Designing a nanobody against a Pamexvirus CCHC-type domain protein

The target is a CCHC-type domain-containing protein from an unclassified Pamexvirus, or possibly one domain of it: MGDKKCTACGGSGHTAASCPWFKDYALTDGFKLAVQRIARTGCWHWRGGRDVKTGEPRCHRKGKRVRAALVAWEAVHGALPVGQRLVRACGDSTCVNPAHHFHEAAA

The binder is a nanobody that starts as: QVQLVESGGGLVQAGGSLRLSCAASGRDFDDVAVGWFRQAPGKERDIVAAIIWSNGNTYYADSVKGRFTISRDNAKNTVYLQMNSLKPEDTAVYYCNARSVDYSLGRLSMSWGQGTQVTVSS

Here is the predicted structure of the unmutated complex.
């Protein structure tokens, strides 16, 4: 508990696990600790692992590597329909904020 | 509770232009992303263009790059889609969508407009 600044939002008086920005999400504490919200842009900067070829934020879920943006999307919105993919609209390659991603038919 | 009103659709000849508007009512745009989607008959609703309200960064689907431009007017709480060099395959109902994360409820909050028809004749 000794951290006075939240690693997710930069605010005082709480940790990332109890952060008001993430409190009621269906996200693990490990996921939340890998995210820092950037106040100026609203982006969720990913500090975890990234795909070595594409740079895409990736994390592990139940032993499998998955897009971190998809994990965030499913936590706040629900399953992505079959045949669709998430595209990032904000231009920040580290961003996993579901509001900055749009679904699109996969080519 | 952002309510969205689209306007600017209509009938235009191929090669022509239209400008769509999406105005927010009830409250201002603030920490949102705004997208234009389109749906042709028998097809799914697909993203066309999007803009991040806070910084103005934009996204375009490949099928419209170089022809369509999304923009915002902060003072009017309005997003525009300028559509140039229109083709018959651009014919669809165009929908505006605003989305943000609702941190108090832990979910994605979305608003959709009612849609505006764009018809491009050959």
């Amino acid at each position: 508990m000794g951290d006075k600044k939240c690693t997710a939002c930069g605010g005082s008086g709480h940790t990332a696990a109890s952060c008001p920005w993430f409190k009621d999400y269906a996200l693990t504490d490990g996921f939340k600790l890998a995210v820092q919200r950037i106040a100026r842009t609203g982006c969720w900067h990913w500090r975890g692992g990234r795909d070595v070829k594409t740079g895409e934020p990736r994390c592990h879920r139940k032993g499998k590597r998955v897009r971190a943006a998809l994990v965030a999307w499913e936590a706040v919105h629900g399953a992505l329909p079959v045949g669709q993919r998430l595209v990032r609209a904000c231009g920040d390659s580290t961003c996993v904020n579901p509001a900055h991603h749009f679904h699109e038919a996969a080519a | 509770q952002v309510q969205l009103v689209e306007s600017g659709g209509g009938l235009v000849q191929a090669g022509g232009s239209l400008r769509l508007s999406c105005a927010a009512s009830g409250r201002d745009f603030d920490d949102v992303a705004v997208g234009w989607f389109r749906q042709a008959p028998g097809k799914e609703r697909d993203i066309v263009a999007a803009i991040i309200w806070s910084n103005g960064n934009t996204y375009y689907a490949d099928s419209v790059k170089g022809r369509f431009t999304i923009s915002r007017d902060n003072a009017k709480n309005t997003v525009y889609l300028q559509m140039n060099s229109l083709k018959p395959e651009d014919t669809a109902v165009y929908y505006c969508n605003a989305r943000s994360v609702d941190y108090s409820l832990g979910r994605l909050s979305m608003s959709w407009g009612q849609g505006t028809q764009v018809t491009v004749s050959s």

The site on the target combines helical residues (W21, W73, V76, H77), strand residues (R37, W44, V87, H101, F102) and loop residues (T41, A89, C90, P98, A99, H100). It offers aromatic rings and small nonpolar side chains for packing, along with backbone groups for hydrogen bonding. Numbering runs sequentially along each chain and follows no antibody scheme.

The structures are predicted, and each outcome is computed from the modelled interface, with nothing measured in a lab. Every design makes a substitution in the best sequence so far, called the template, either in a binding loop (CDR) or in the supporting framework.

1. What does Y103V do in the binder's CDR3? It ranks far lower than the starting template. Y103 lies against target W21, Y25, R37 and W44 and hydrogen bonds to R37 and W44, whereas the valine design cannot be placed reliably on the target. Valine has neither the broad ring nor the hydroxyl, so it probably gives up both packing and polar contact.

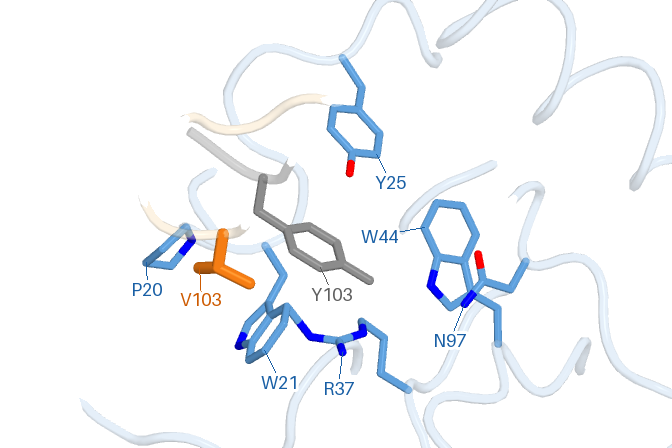
Y103V laid onto the earlier pose, with the old side chain gray, the new one orange, and target residues including W21, R37 and W44 blue. Here and below, any dashes link polar atoms that lie close in one sampled model; the text counts only contacts that most of the models share.

2. How does V101I, in the same loop, fare? Predicted binding is stronger, and this design becomes the template. Valine touches target Y25, W44 and P98, while isoleucine touches W44, P98 and A99. The extra carbon plausibly fits this nonpolar patch better, even though binder Y103 stops packing against target W44.

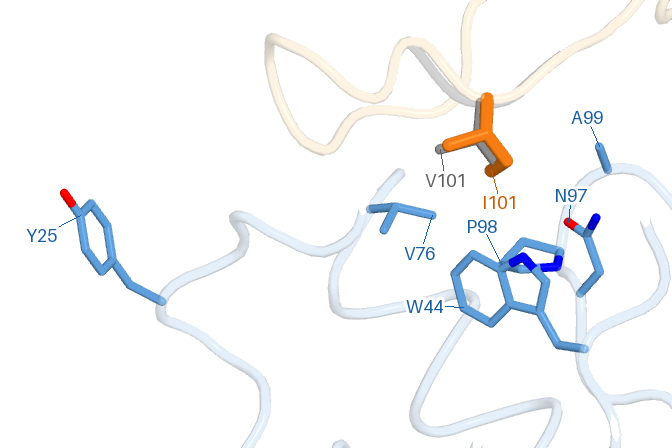
V101I beside target Y25, W44, P98 and A99.

3. What happens with S104M in CDR3? Predicted affinity falls sharply, so the serine stays. Neither side chain keeps a steady contact with the target, and the only gain is binder N57 settling against target C90. The contacts do not explain the loss.

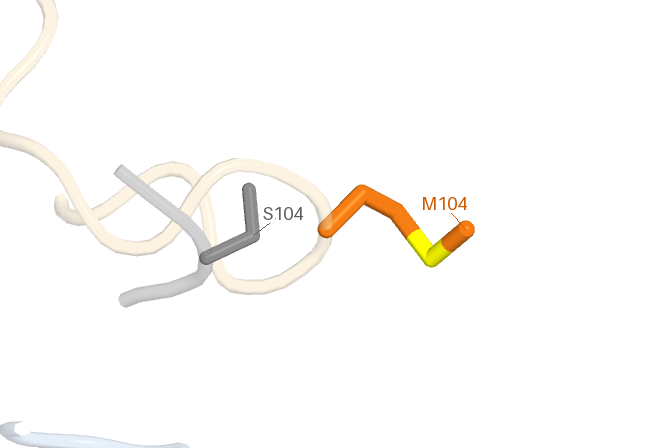
S104M, with the old binder laid onto the new pose and no target residue near enough to draw.

4. Does V32A in CDR1 change the ranking? Yes, it ranks much lower. Neither residue engages the target directly. Elsewhere, binder S54 and N57 gain packing, but binder F37, D46 and L108 lose contact with target H103, A105 and W73, respectively. The valine may support the loop from within, so that trimming it shifts the binding face.

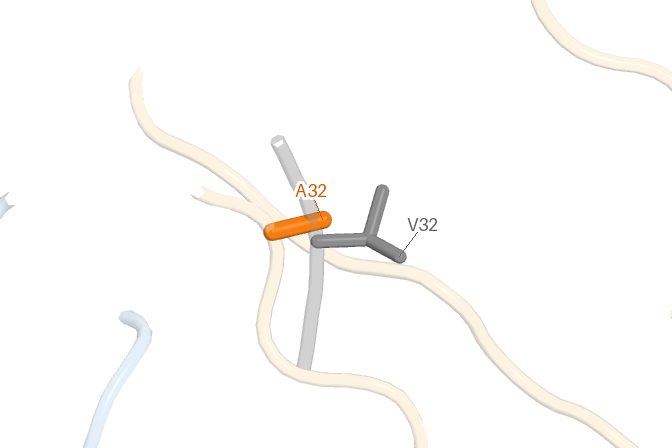
V32A, with no target residue close enough to show.

5. What is the effect of G106N in CDR3? It is predicted to be neutral, and the template keeps its glycine. G106 only grazes target A75 and V76, and asparagine brushes just as lightly past W21, F22, D24 and V76. There seems to be room for a modest polar side chain, but little for it to gain.

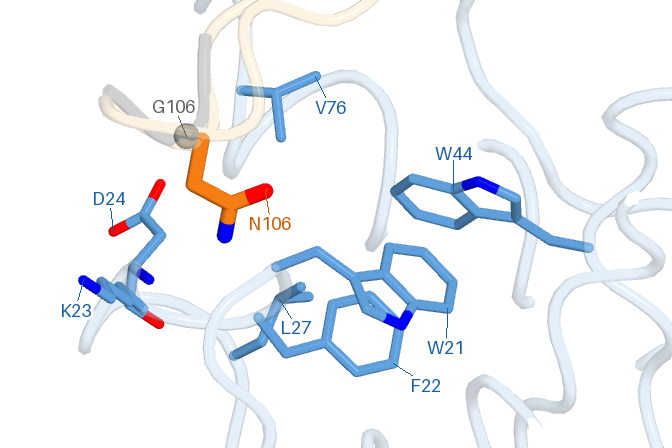
G106N near target W21, F22, D24 and V76.

6. Where does R99L, near the start of CDR3, rank? Far below the template. Arginine rests against target A99 and F102 and hydrogen bonds to the backbone of H101. With leucine, no dependable binding arrangement emerges. Leucine is shorter and its side chain cannot donate a hydrogen bond, which suggests that nonpolar bulk alone is insufficient here.

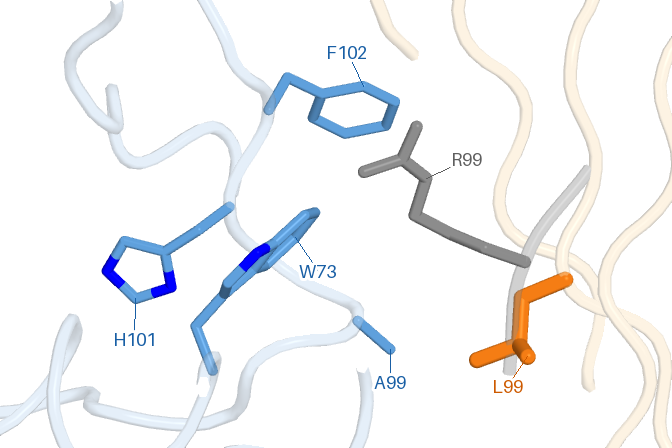
R99L laid onto the earlier pose, with target W73, A99, H101 and F102.

7. What comes of N55G in CDR2? Predicted binding is about the same, and the substitution is not carried forward. Asparagine makes only a glancing contact with target T41, and glycine makes no lasting one. Binder N57 gains packing with target C90 while binder F37 loses it with target H103. The side chain at binder position 55 appears to contribute little.

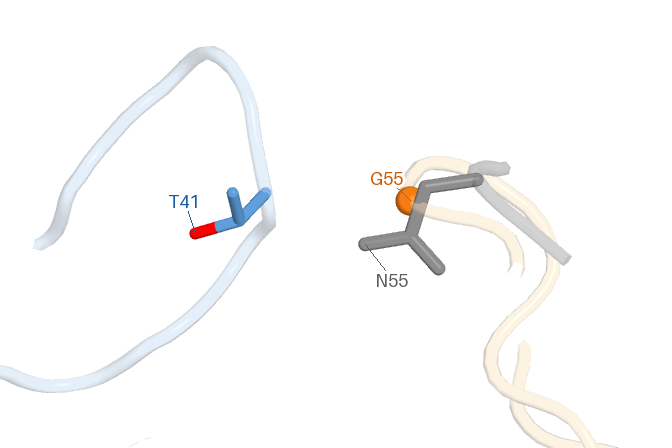
N55G next to target T41.

8. How does CDR3 respond to S109P? The substitution is computed to be strongly unfavorable. Neither residue holds a target contact, but others in the loop rearrange: binder R99, D102 and Y103 gain contacts, while binder I101 loses target W44. Binder F37 and D46 also lose contacts. Proline restricts the backbone and lacks an amide hydrogen, so it may force a less suitable loop shape.

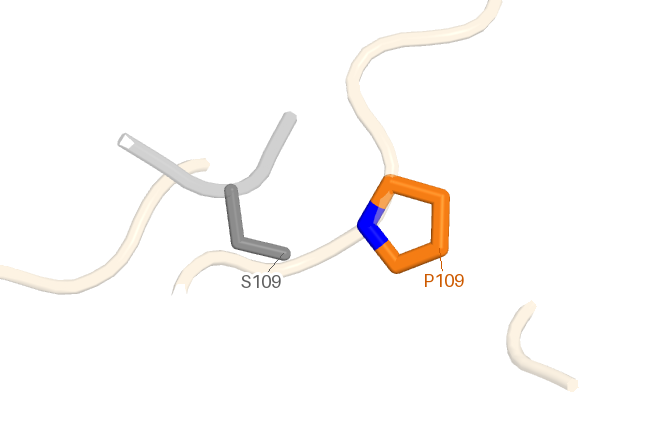
S109P, with the old binder laid onto the new pose and no target residue within drawing range.

9. What about G106L in CDR3? Predicted binding is much weaker. Glycine's faint contacts with target A75 and V76 give way to a complex too uncertain to interpret. Since asparagine is tolerated, a strict need for glycine is unlikely. Leucine's nonpolar bulk may be the difficulty, perhaps because the charged target residues K23 and D24 are nearby.

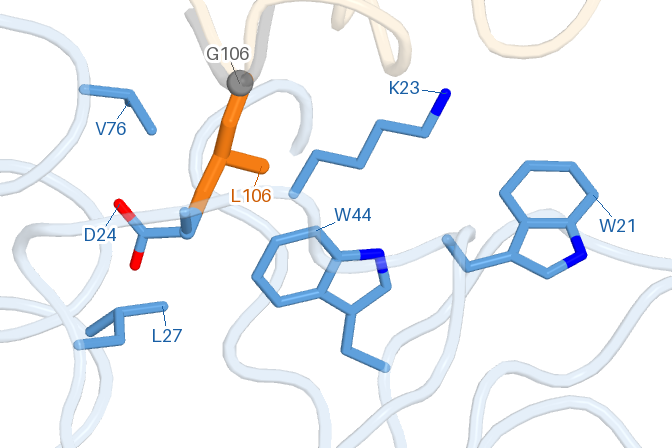
G106L with target W21, K23, D24 and V76.

10. How does M110S, late in CDR3, compare with the template? It ranks far lower. Methionine lies against target W73 and H77, and the serine design has no trustworthy placement. A long, flexible, sulfur-containing side chain suits aromatic surfaces, and serine is probably too short and polar to cover these rings.

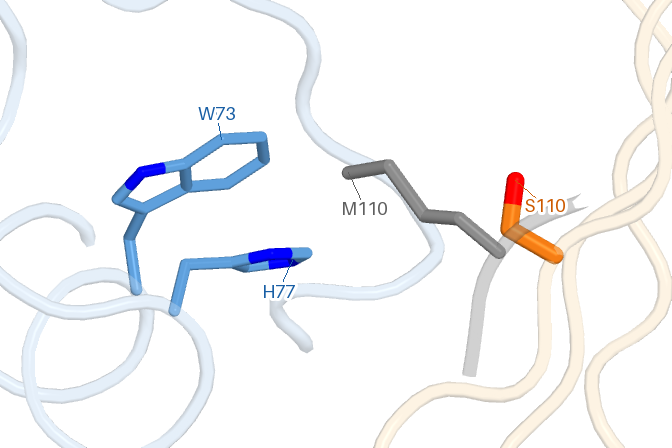
M110S beside target W73 and H77.

11. What does R99K do in CDR3? Predicted affinity falls steeply. Arginine's contacts with target A99, H101 and F102 have no reliable counterpart, because the lysine design docks uncertainly. Lysine keeps the positive charge, so charge alone seems insufficient. Arginine's flat guanidinium group, able to both pack and donate hydrogen bonds, may be what matters.

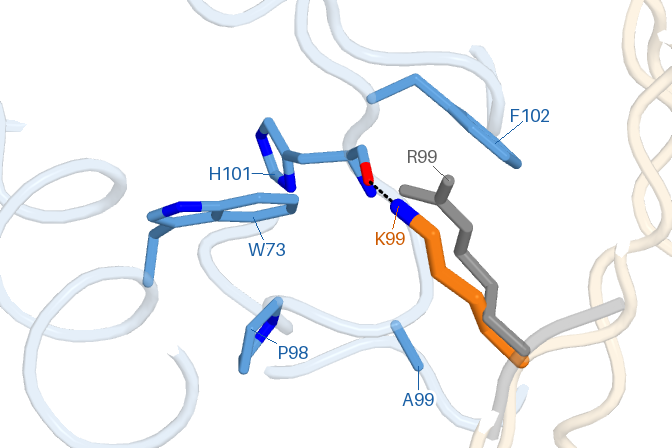
R99K among target W73, P98, A99, H101 and F102.

12. What follows from R107D in CDR3? It is predicted to be highly deleterious. Arginine merely skims target V76, yet the aspartate design finds no convincing way to sit on the target. So faint a contact does not account for the result. Reversing the charge could matter, for instance through repulsion from target D24, but that is conjecture.

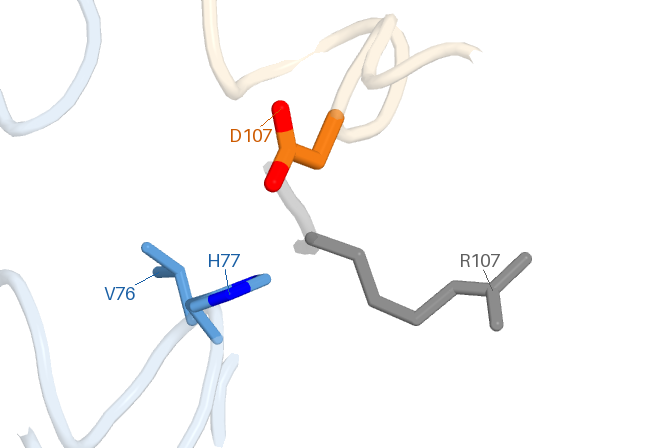
R107D laid onto the earlier pose, near target V76 and H77.

13. How does R99Y fare in CDR3? It ranks much lower, and its bound position is unresolved. Tyrosine offers a flat surface and a hydrogen bond donor, but apparently cannot reproduce arginine's fit against target A99, F102 and the H101 backbone. Together with leucine and lysine, it suggests a need for arginine's particular reach and bonding geometry.

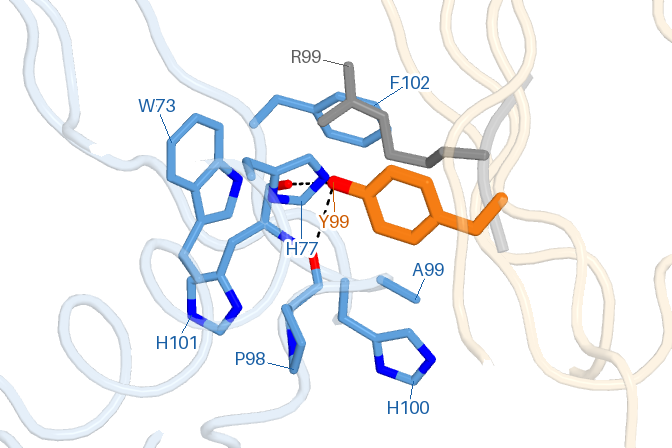
R99Y with target W73, H77, A99, H101 and F102.

14. What is the result of A33V in CDR1? It is computed to be very unfavorable. Alanine touches target F102, and valine reaches both F102 and H100. Binder R107 also gains a salt bridge to target D24, but binder F37, D46 and I52 lose contact with target H103, A105 and A89, respectively. The branched side chain may nudge the whole interface into a poorer fit.

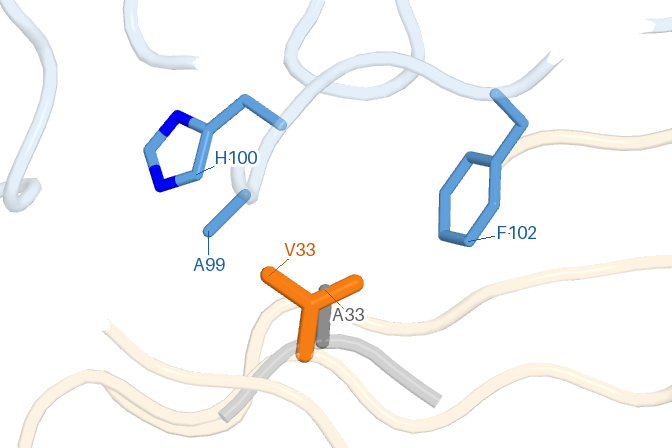
A33V beside target A99, H100 and F102.

15. Where does Y103Q in CDR3 rank? Lower than the template. Tyrosine packs against target W21 and R37 and hydrogen bonds to R37 and W44, whereas glutamine keeps only the W21 contact. Among other shifts, binder I101 loses target P98. Glutamine's length may preserve part of tyrosine's role, but like valine it seems unable to replace the ring and hydroxyl.

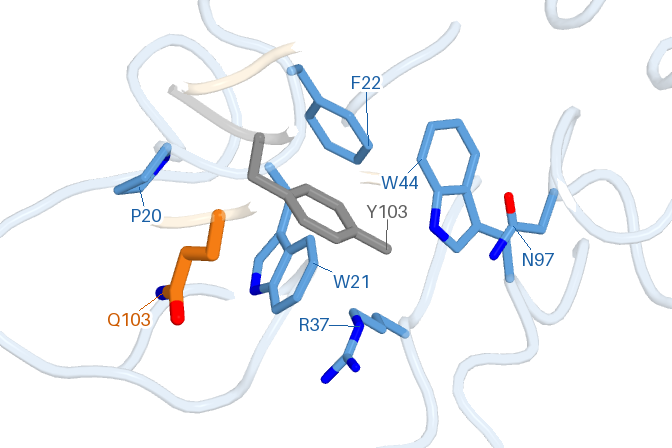
Y103Q among target P20, W21, R37 and W44.

16. Does S100T in CDR3 alter predicted affinity? Not appreciably, so the template stays. Serine and threonine both make only marginal contact with target A99. The hydroxyl is retained, and the added methyl group appears neither to fill a gap nor to crowd anything.

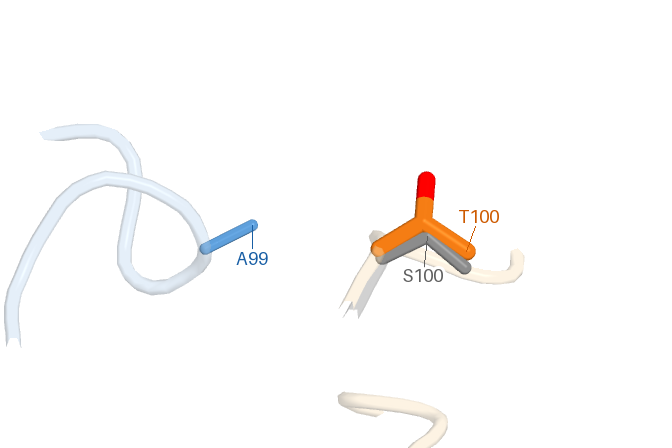
S100T next to target A99.

17. What happens with L105Q in CDR3? It is predicted to be neutral and is not kept. Neither leucine nor glutamine stays in contact with the target. This side chain probably points away from the interface, where its polarity matters little.

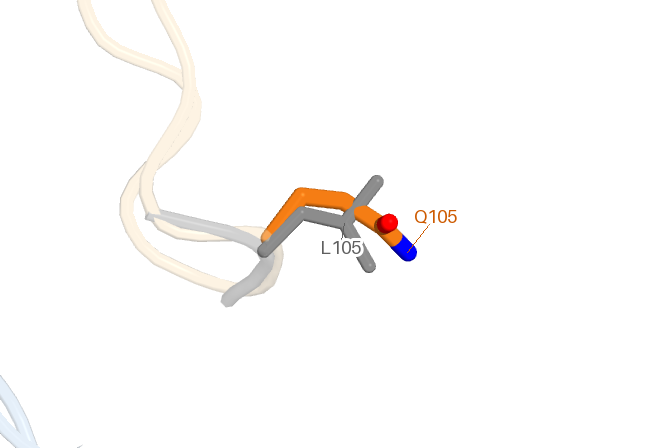
L105Q, with no target residue near enough to appear.

18. How does A50L in CDR2 compare? It ranks higher and becomes the template. Alanine touches target F102, while leucine reaches target A89. Binder Y59 now packs against target F102, and binder Y103 regains its packing with target W44, although binder A33, F37 and D46 each lose a contact. The larger nonpolar side chain may fill space beside target A89 and seat the surrounding residues better.

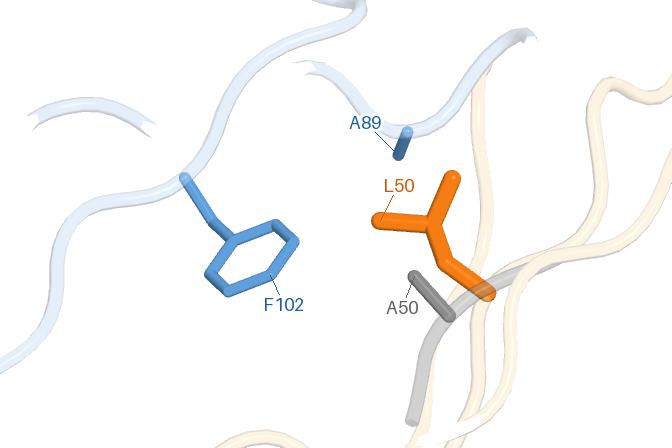
A50L with target A89 and F102.

The best design overall carries A50L+V101I: QVQLVESGGGLVQAGGSLRLSCAASGRDFDDVAVGWFRQAPGKERDIVALIIWSNGNTYYADSVKGRFTISRDNAKNTVYLQMNSLKPEDTAVYYCNARSIDYSLGRLSMSWGQGTQVTVSS

It ranks far higher than the starting nanobody, and its interface is predicted with moderate confidence.

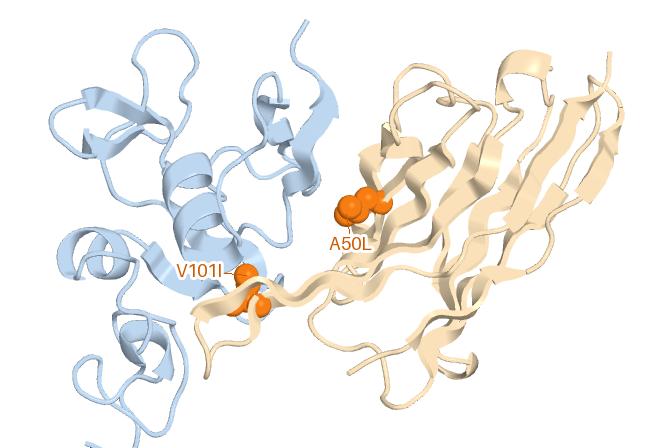
The whole final complex, with the target pale blue, the binder pale orange and the A50L+V101I side chains as orange spheres.

What does this target want from a binder? The predictions favor a CDR3 that covers its aromatic surface and makes well-placed hydrogen bonds. Binder position 99 prefers arginine, bonded to the backbone of target H101, over leucine, lysine or tyrosine. Position 103 prefers tyrosine against target W21, R37 and W44. Position 101 does better with isoleucine than valine against target W44, P98 and A99, and position 110 does better with methionine than serine against target W73. In CDR2, leucine at position 50 is favored over alanine and reaches target A89.

Other modelled contacts are untested by substitution. Binder L108 lies against the target helix around V76, and binder F37, I47 and Y59 gather around target F102. Binder I52 meets target C90 and H100, while binder S54 and N57 hydrogen bond to the target backbone.

The predictions argue against enlarging binder A33 to valine, trimming V32 to alanine, or placing methionine at 104, leucine at 106, aspartate at 107 or proline at 109. Most of these positions have little or no target contact, so a residue outside the main interface is not necessarily free to change. N55G, S100T, L105Q and G106N are tolerated without benefit. The computed gains come from larger aliphatic side chains at binder positions 50 and 101, with R99, Y103 and M110 left in place.